The target is a Cupin 2 domain-containing protein.

Target sequence: MPDNGNLLDRLPPPGGDESFDTLFERAGTRIERIVSHGHASPPGFWYDQEQAEWVIVVQGEAVLAFADGERREMRAGDWVTIAPHRRHRVESTGPATVWLAVHVDS

Starting nanobody, numbered sequentially along its chain: DVQLVESGGGLVQAGGSLRLSCAASGFTISSGKMYWGRQAPGKGREWVSGIRLNDGQSYYASSVKGRFTISRDNAKNTLYLQMNNLKPEDTALYYCATYKPGYAATSDDDFYWGQGTQVTVSS

All structures and binding outcomes here are computed predictions, not measurements.

## Trial 1: S31H and R52F

What do S31H and R52F do to the starting binder? Its Ser31 has no steady contact, while its Arg52 rests on target Phe20 and forms a salt bridge with Glu32, close to Arg30.

The pair is expected to hurt badly. No reliable complex emerges, plausibly because phenylalanine cannot replace the salt bridge. The starting design remains the incumbent, the best so far.

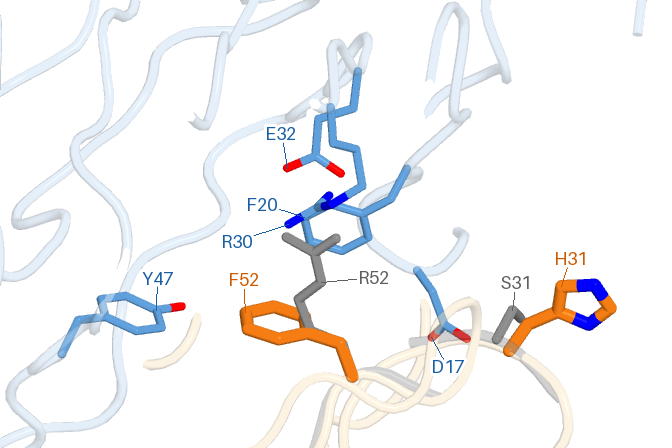
R52F and S31H are laid onto the earlier pose near target Phe20, Arg30 and Glu32, with old side chains gray, new ones orange and target residues blue. Only one of the repeated predictions is pictured each time, with dashes for its possible hydrogen bonds; some don't hold up in repeat predictions, and the text doesn't count them.

## Trial 2: S31N and R52Y

How do S31N and R52Y fare, again replacing the binder's uninvolved serine and its partner for target Glu32?

These changes are also expected to hurt greatly, and the binder finds no clear placement. Tyrosine adds a hydroxyl to the ring, but the positive charge is probably what is missing.

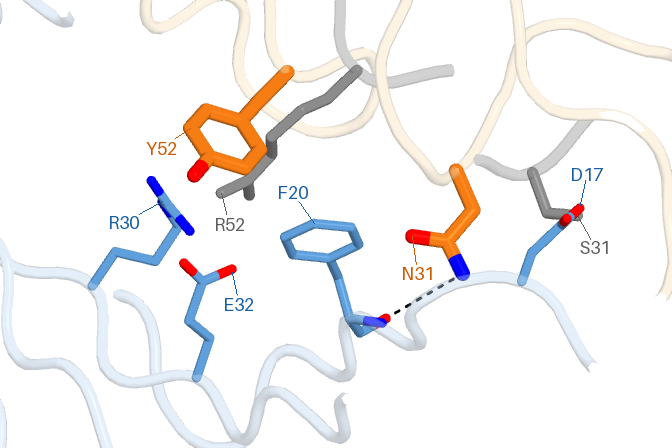
R52Y and S31N appear with target Asp17, Phe20, Arg30 and Glu32.

## Trial 3: Y99I and Y103A

What follows from Y99I and Y103A in CDR3, the third binding loop? Binder Tyr99 lies against target Asp17 and His39, while binder Tyr103 only grazes His39.

Together they are expected to help greatly, and the variant becomes the incumbent. Ile99 just reaches target Asp17, Ala103 grazes His39, and binder Asn54 stops packing against target Phe20. Shedding two bulky rings may let the loop settle, but the contacts do not explain the gain.

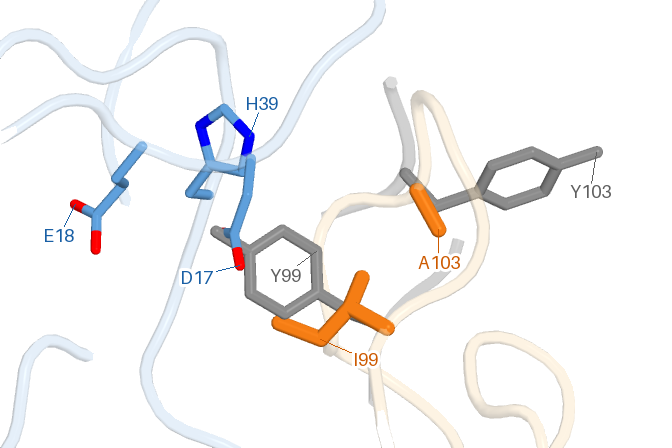
Y99I and Y103A are shown with target Asp17, Glu18 and His39.

## Trial 4: Y59M and G102I

Binder Tyr59 sits against target Phe45 and Tyr47, and binder Gly102 shares a backbone hydrogen bond with target Gly15. What happens with Y59M and G102I?

The combination is expected to hurt, so the incumbent stays. Met59 keeps only Tyr47 and Ile102 loses the hydrogen bond, though binder Ile99 now presses on target Asp17. Losing either the ring or glycine's flexibility could be responsible.

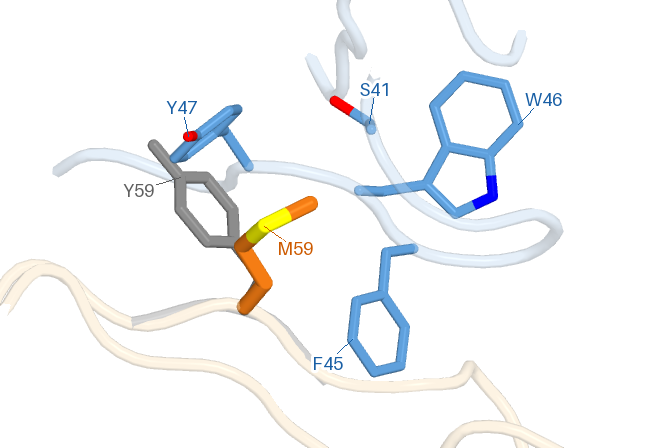
Y59M is shown near target Phe45 and Tyr47, with the old binder laid onto the new pose.

## Trial 5: D55L and F111Y

What about D55L and F111Y? Binder Asp55 lies near the like-charged target Glu32, and binder Phe111 leans on target Pro42.

They are expected to hurt severely, leaving no trustworthy pose. Removing an apparent repulsion is not enough here: leucine may suit the charged surroundings poorly, or the added hydroxyl may crowd Pro42.

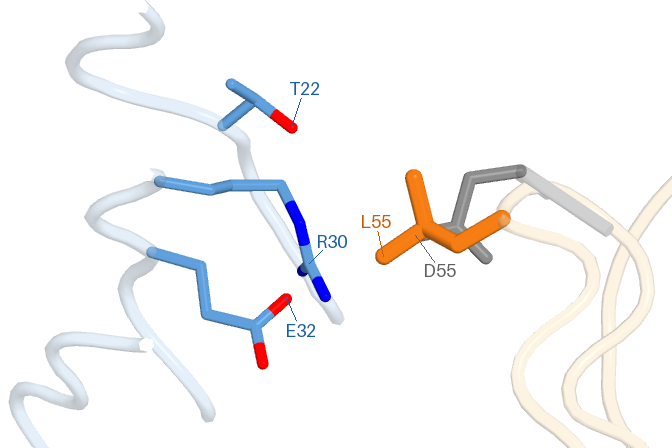
D55L appears beside target Thr22, Arg30 and Glu32.

## Trial 6: Y35F and R52I

Binder Tyr35 contacts target Pro42 and Phe45, while binder Arg52 engages target Phe20 and Glu32. Where do Y35F and R52I lead?

This pair is expected to hurt a great deal, and the binding arrangement becomes uncertain. The lost arginine charge is again a likely cause, though the missing hydroxyl may contribute.

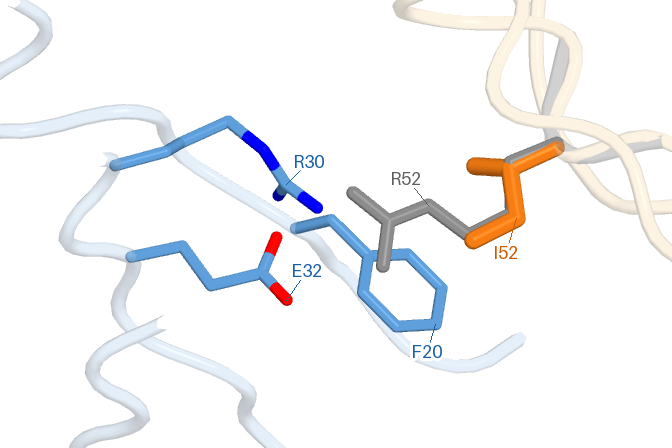
R52I is laid onto the earlier pose beside target Phe20, Arg30 and Glu32.

## Trial 7: Q57I and Y59F

How does the binder respond to Q57I and Y59F? In the incumbent, Gln57 only brushes target Arg30, and Tyr59 rests on target Phe45 and Tyr47.

The changes are expected to help, and both carry forward. Ile57 packs against Arg30, Phe59 keeps both aromatic partners, and binder Ile99 settles onto target Asp17. Arginine has a hydrocarbon stem below its charged tip, which may explain why isoleucine suits this spot.

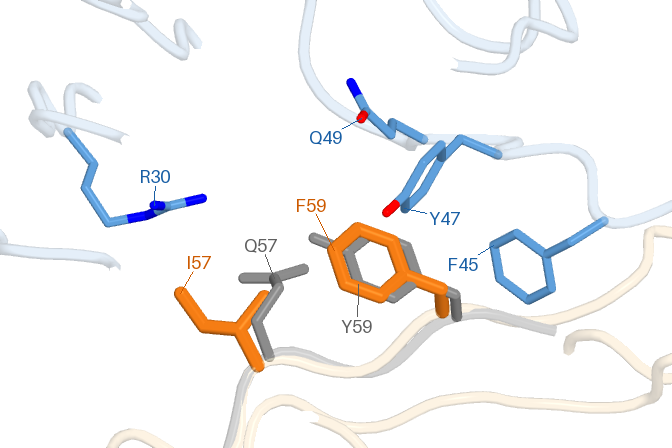
Q57I and Y59F are shown with target Arg30, Phe45, Tyr47 and Gln49.

## Trial 8: R52Q and S107F

What comes of R52Q and S107F? Binder Arg52 still pairs with target Glu32, and binder Ser107 lightly touches target Pro43.

The prediction is that they hurt badly, with no dependable complex. Glutamine is polar but neutral, so hydrogen bonding alone may not replace the salt bridge. The bulk of Phe107 could also interfere.

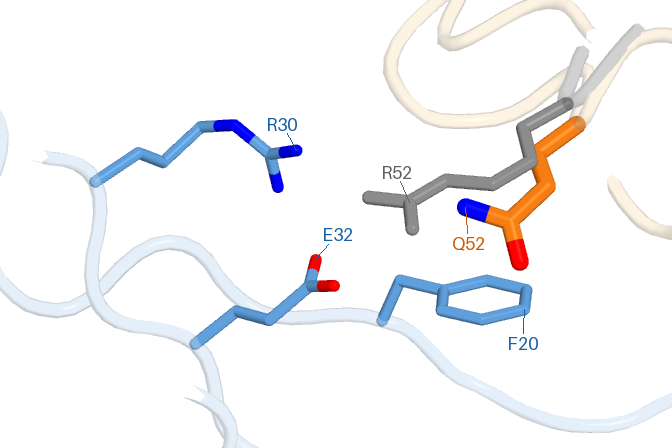
R52Q is laid onto the earlier pose near target Phe20, Arg30 and Glu32.

## Trial 9: I57S and A105L

Binder Ile57 lies against target Arg30, and binder Ala105 skims the target loop from Ala40 to Pro43. What do I57S and A105L bring?

They are expected to hurt heavily, and no convincing pose results. Serine probably gives up the packing on Arg30, while leucine may be too large beside the loop.

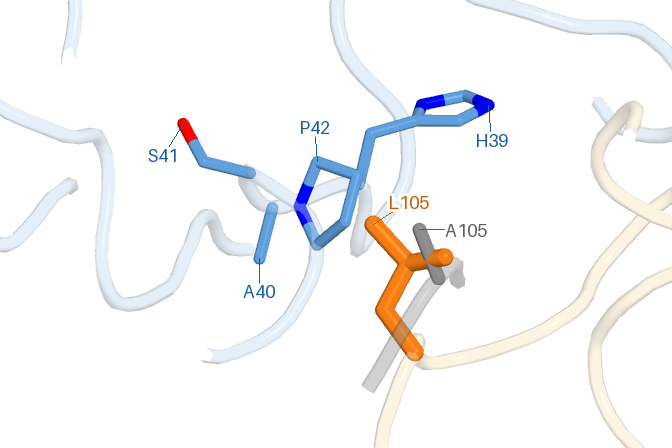
A105L appears with target His39, Ala40, Ser41 and Pro42.

## Trial 10: K33M and F59Y

What is the effect of K33M and F59Y? Binder Lys33 forms salt bridges with target Asp17 and Glu18, bonds to Asp17 through its backbone, and touches Phe20. Binder Phe59 meets target Phe45 and Tyr47.

This pair is expected to help and gives the new incumbent. Met33 only grazes target Phe45 and Tyr47, while the restored Tyr59 adds target Gln49. Binder Ser31 gains a hydrogen bond to target Asp17, and binder Gly102 a backbone bond to target Gly16. These gains may outweigh the lost salt bridges, but neither change can be credited alone.

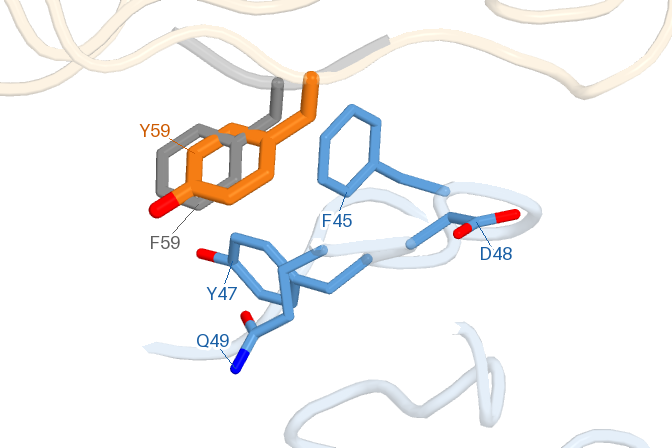
F59Y is shown with target Phe45, Tyr47, Asp48 and Gln49.

## Trial 11: Y35K and N54S

Binder Tyr35 covers target Pro42 and Phe45, and binder Asn54 hydrogen-bonds to the backbone of target Phe20. How do Y35K and N54S fare?

They are expected to hurt sharply, and the binder cannot be placed reliably. Lysine would bring a charge to a nonpolar patch, and serine may be too short to keep the bond.

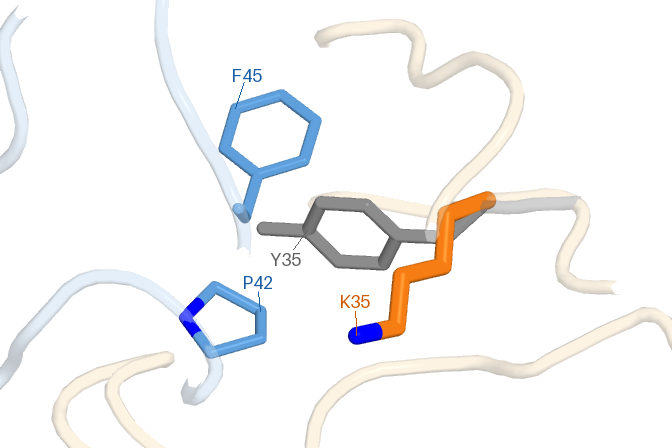
Y35K is laid onto the earlier pose beside target Pro42 and Phe45.

## Trial 12: Y35L and G102A

What if the changes are Y35L and G102A? Binder Tyr35 rests on target Pro42 and Phe45, and binder Gly102 bonds to the backbone of target Gly16.

These are expected to hurt greatly. Leu35 keeps both partners, and Ala102 trades the hydrogen bond for contact with target Gly15. Binder Met33 and Phe111 even gain packing, on target Phe45 and Pro43 respectively. Extra contact apparently cannot make up for losing the ring, the backbone bond or both.

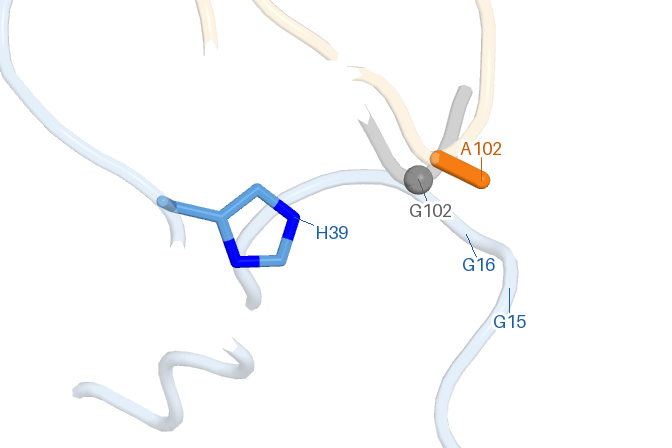
G102A appears near target Gly15, Gly16 and His39.

## Trial 13: S31H and I57W

Binder Ser31 now hydrogen-bonds to target Asp17, while binder Ile57 contacts target Arg30. What results from S31H and I57W?

The two larger side chains are expected to hurt severely, and no clear pose forms. Histidine may disrupt the bond to Asp17, and tryptophan may not fit beside Arg30.

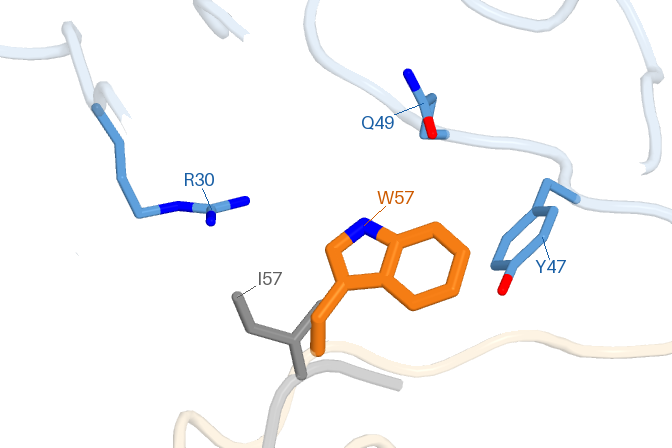
I57W is shown with target Arg30, Tyr47 and Gln49.

## Trial 14: Y35I and Y59M

What do Y35I and Y59M do? Both binder tyrosines touch target Phe45, with Tyr35 also on Pro42 and Tyr59 on Tyr47 and Gln49.

Replacing both is expected to hurt badly. The pose shifts: Ile35 keeps only Phe45, and Met59 spreads over target Pro42, Phe45, Trp46 and Tyr47. Binder Asp55 gains a salt bridge to target Arg30, but binder Ser31 and Trp47 lose their hydrogen bonds. The two rings may help set the binder's orientation.

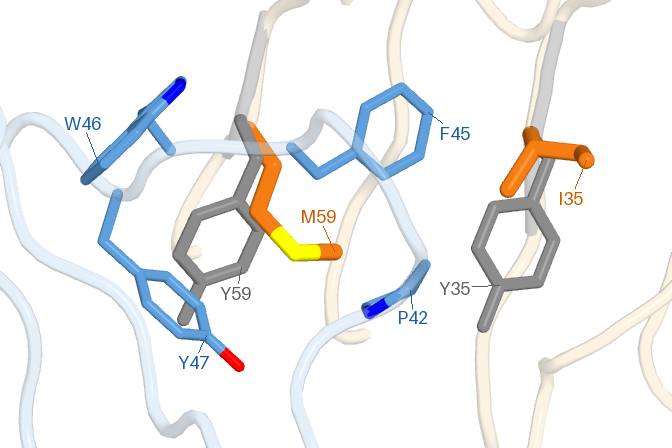
Y59M and Y35I are shown with target Pro42, Phe45, Trp46 and Tyr47, with the old binder laid onto the new pose.

## Trial 15: P101N and A105S

Binder Pro101 sits on target Gly16, and binder Ala105 skims target Ala40 to Pro43. How do P101N and A105S compare?

They are expected to hurt. Ser105 gains a hydrogen bond to the Ala40 backbone, but Asn101 only brushes target Gly15 and Asp17, and binder Gly102 loses its bond to Gly16. Proline's rigidity may hold the loop in position for that bond.

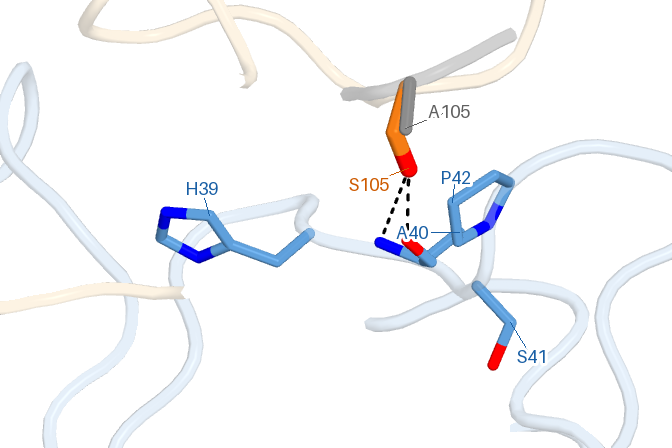
A105S appears beside target His39, Ala40, Ser41 and Pro42.

## Trial 16: N54S and A104P

What happens with N54S and A104P? Binder Asn54 bonds to the backbone of target Phe20, and binder Ala104 pairs backbone to backbone with target Ala40.

The changes are expected to hurt a great deal, leaving the complex ill-defined. Proline lacks an amide hydrogen and restricts the backbone, so it may break the Ala40 pairing. N54S could share the blame, as in trial 11.

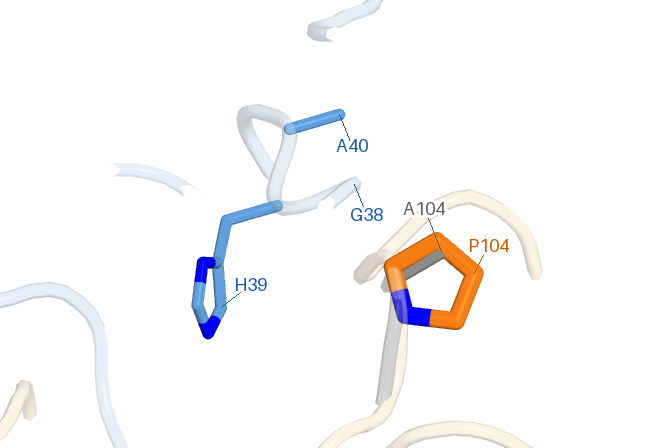
A104P is laid onto the earlier pose near target Gly38, His39 and Ala40.

## Trial 17: G32Y and A105M

Binder Gly32 lightly touches target Asp17 and Glu18, as binder Ala105 does target Ala40 to Pro43. What follows from G32Y and A105M?

This pair is expected to hurt heavily. Tyr32 packs against Asp17 and Met105 against Ala40 and Pro42, while binder Met33 gains a backbone bond to Asp17. Binder Ser31 and Gly102 lose their hydrogen bonds, however, suggesting that the added bulk displaces the loops.

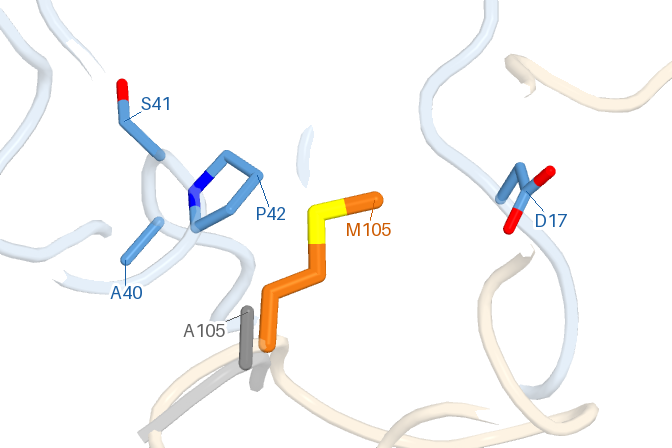
A105M is shown with target Asp17, Ala40, Ser41 and Pro42.

## What the predictions favor

The best design is the incumbent from trial 10. It carries K33M, Q57I, Y99I and Y103A, has a confidently modelled interface, and is predicted to bind far better than the start.

Final sequence: DVQLVESGGGLVQAGGSLRLSCAASGFTISSGMMYWGRQAPGKGREWVSGIRLNDGISYYASSVKGRFTISRDNAKNTLYLQMNNLKPEDTALYYCATIKPGAAATSDDDFYWGQGTQVTVSS

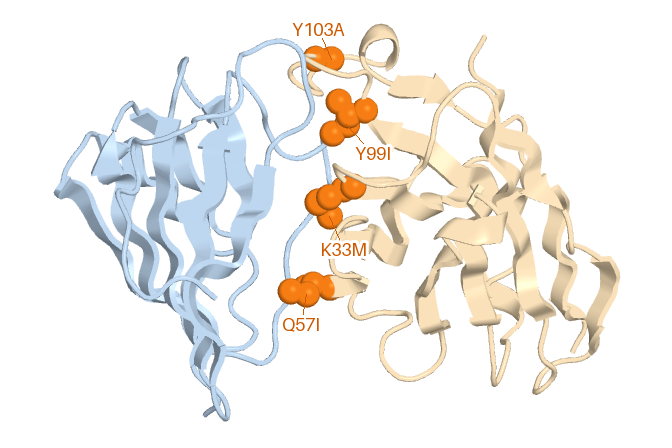
The final complex shows the target in pale blue and the binder in pale orange, with side chains that differ from the start as orange spheres.

Because changes came in pairs, preferences at single positions are inferences. The predictions favor an aromatic face against target Pro42, Phe45 and Tyr47, built from binder Tyr35, Trp47, Phe111 and tyrosine or phenylalanine at 59, with the smaller Ile99 alongside. They also favor binder Arg52 against target Glu32 and Phe20, and a medium-sized hydrophobic residue at 57 against target Arg30. Binder Lys65 pairs with target Asp48 but was never varied, whereas the salt bridges of binder Lys33 appear dispensable.

Hydrogen bonds complete the interface, from binder Ser31, Asn54, Gly102 and Ala104 to target Asp17, Phe20, Gly16 and Ala40, respectively. The predictions favor keeping these residues and binder Pro101. They disfavor a neutral residue at binder position 52, the loss of a ring at 35 or 59, and added bulk at 32, 102 or 105, even where it makes new contacts.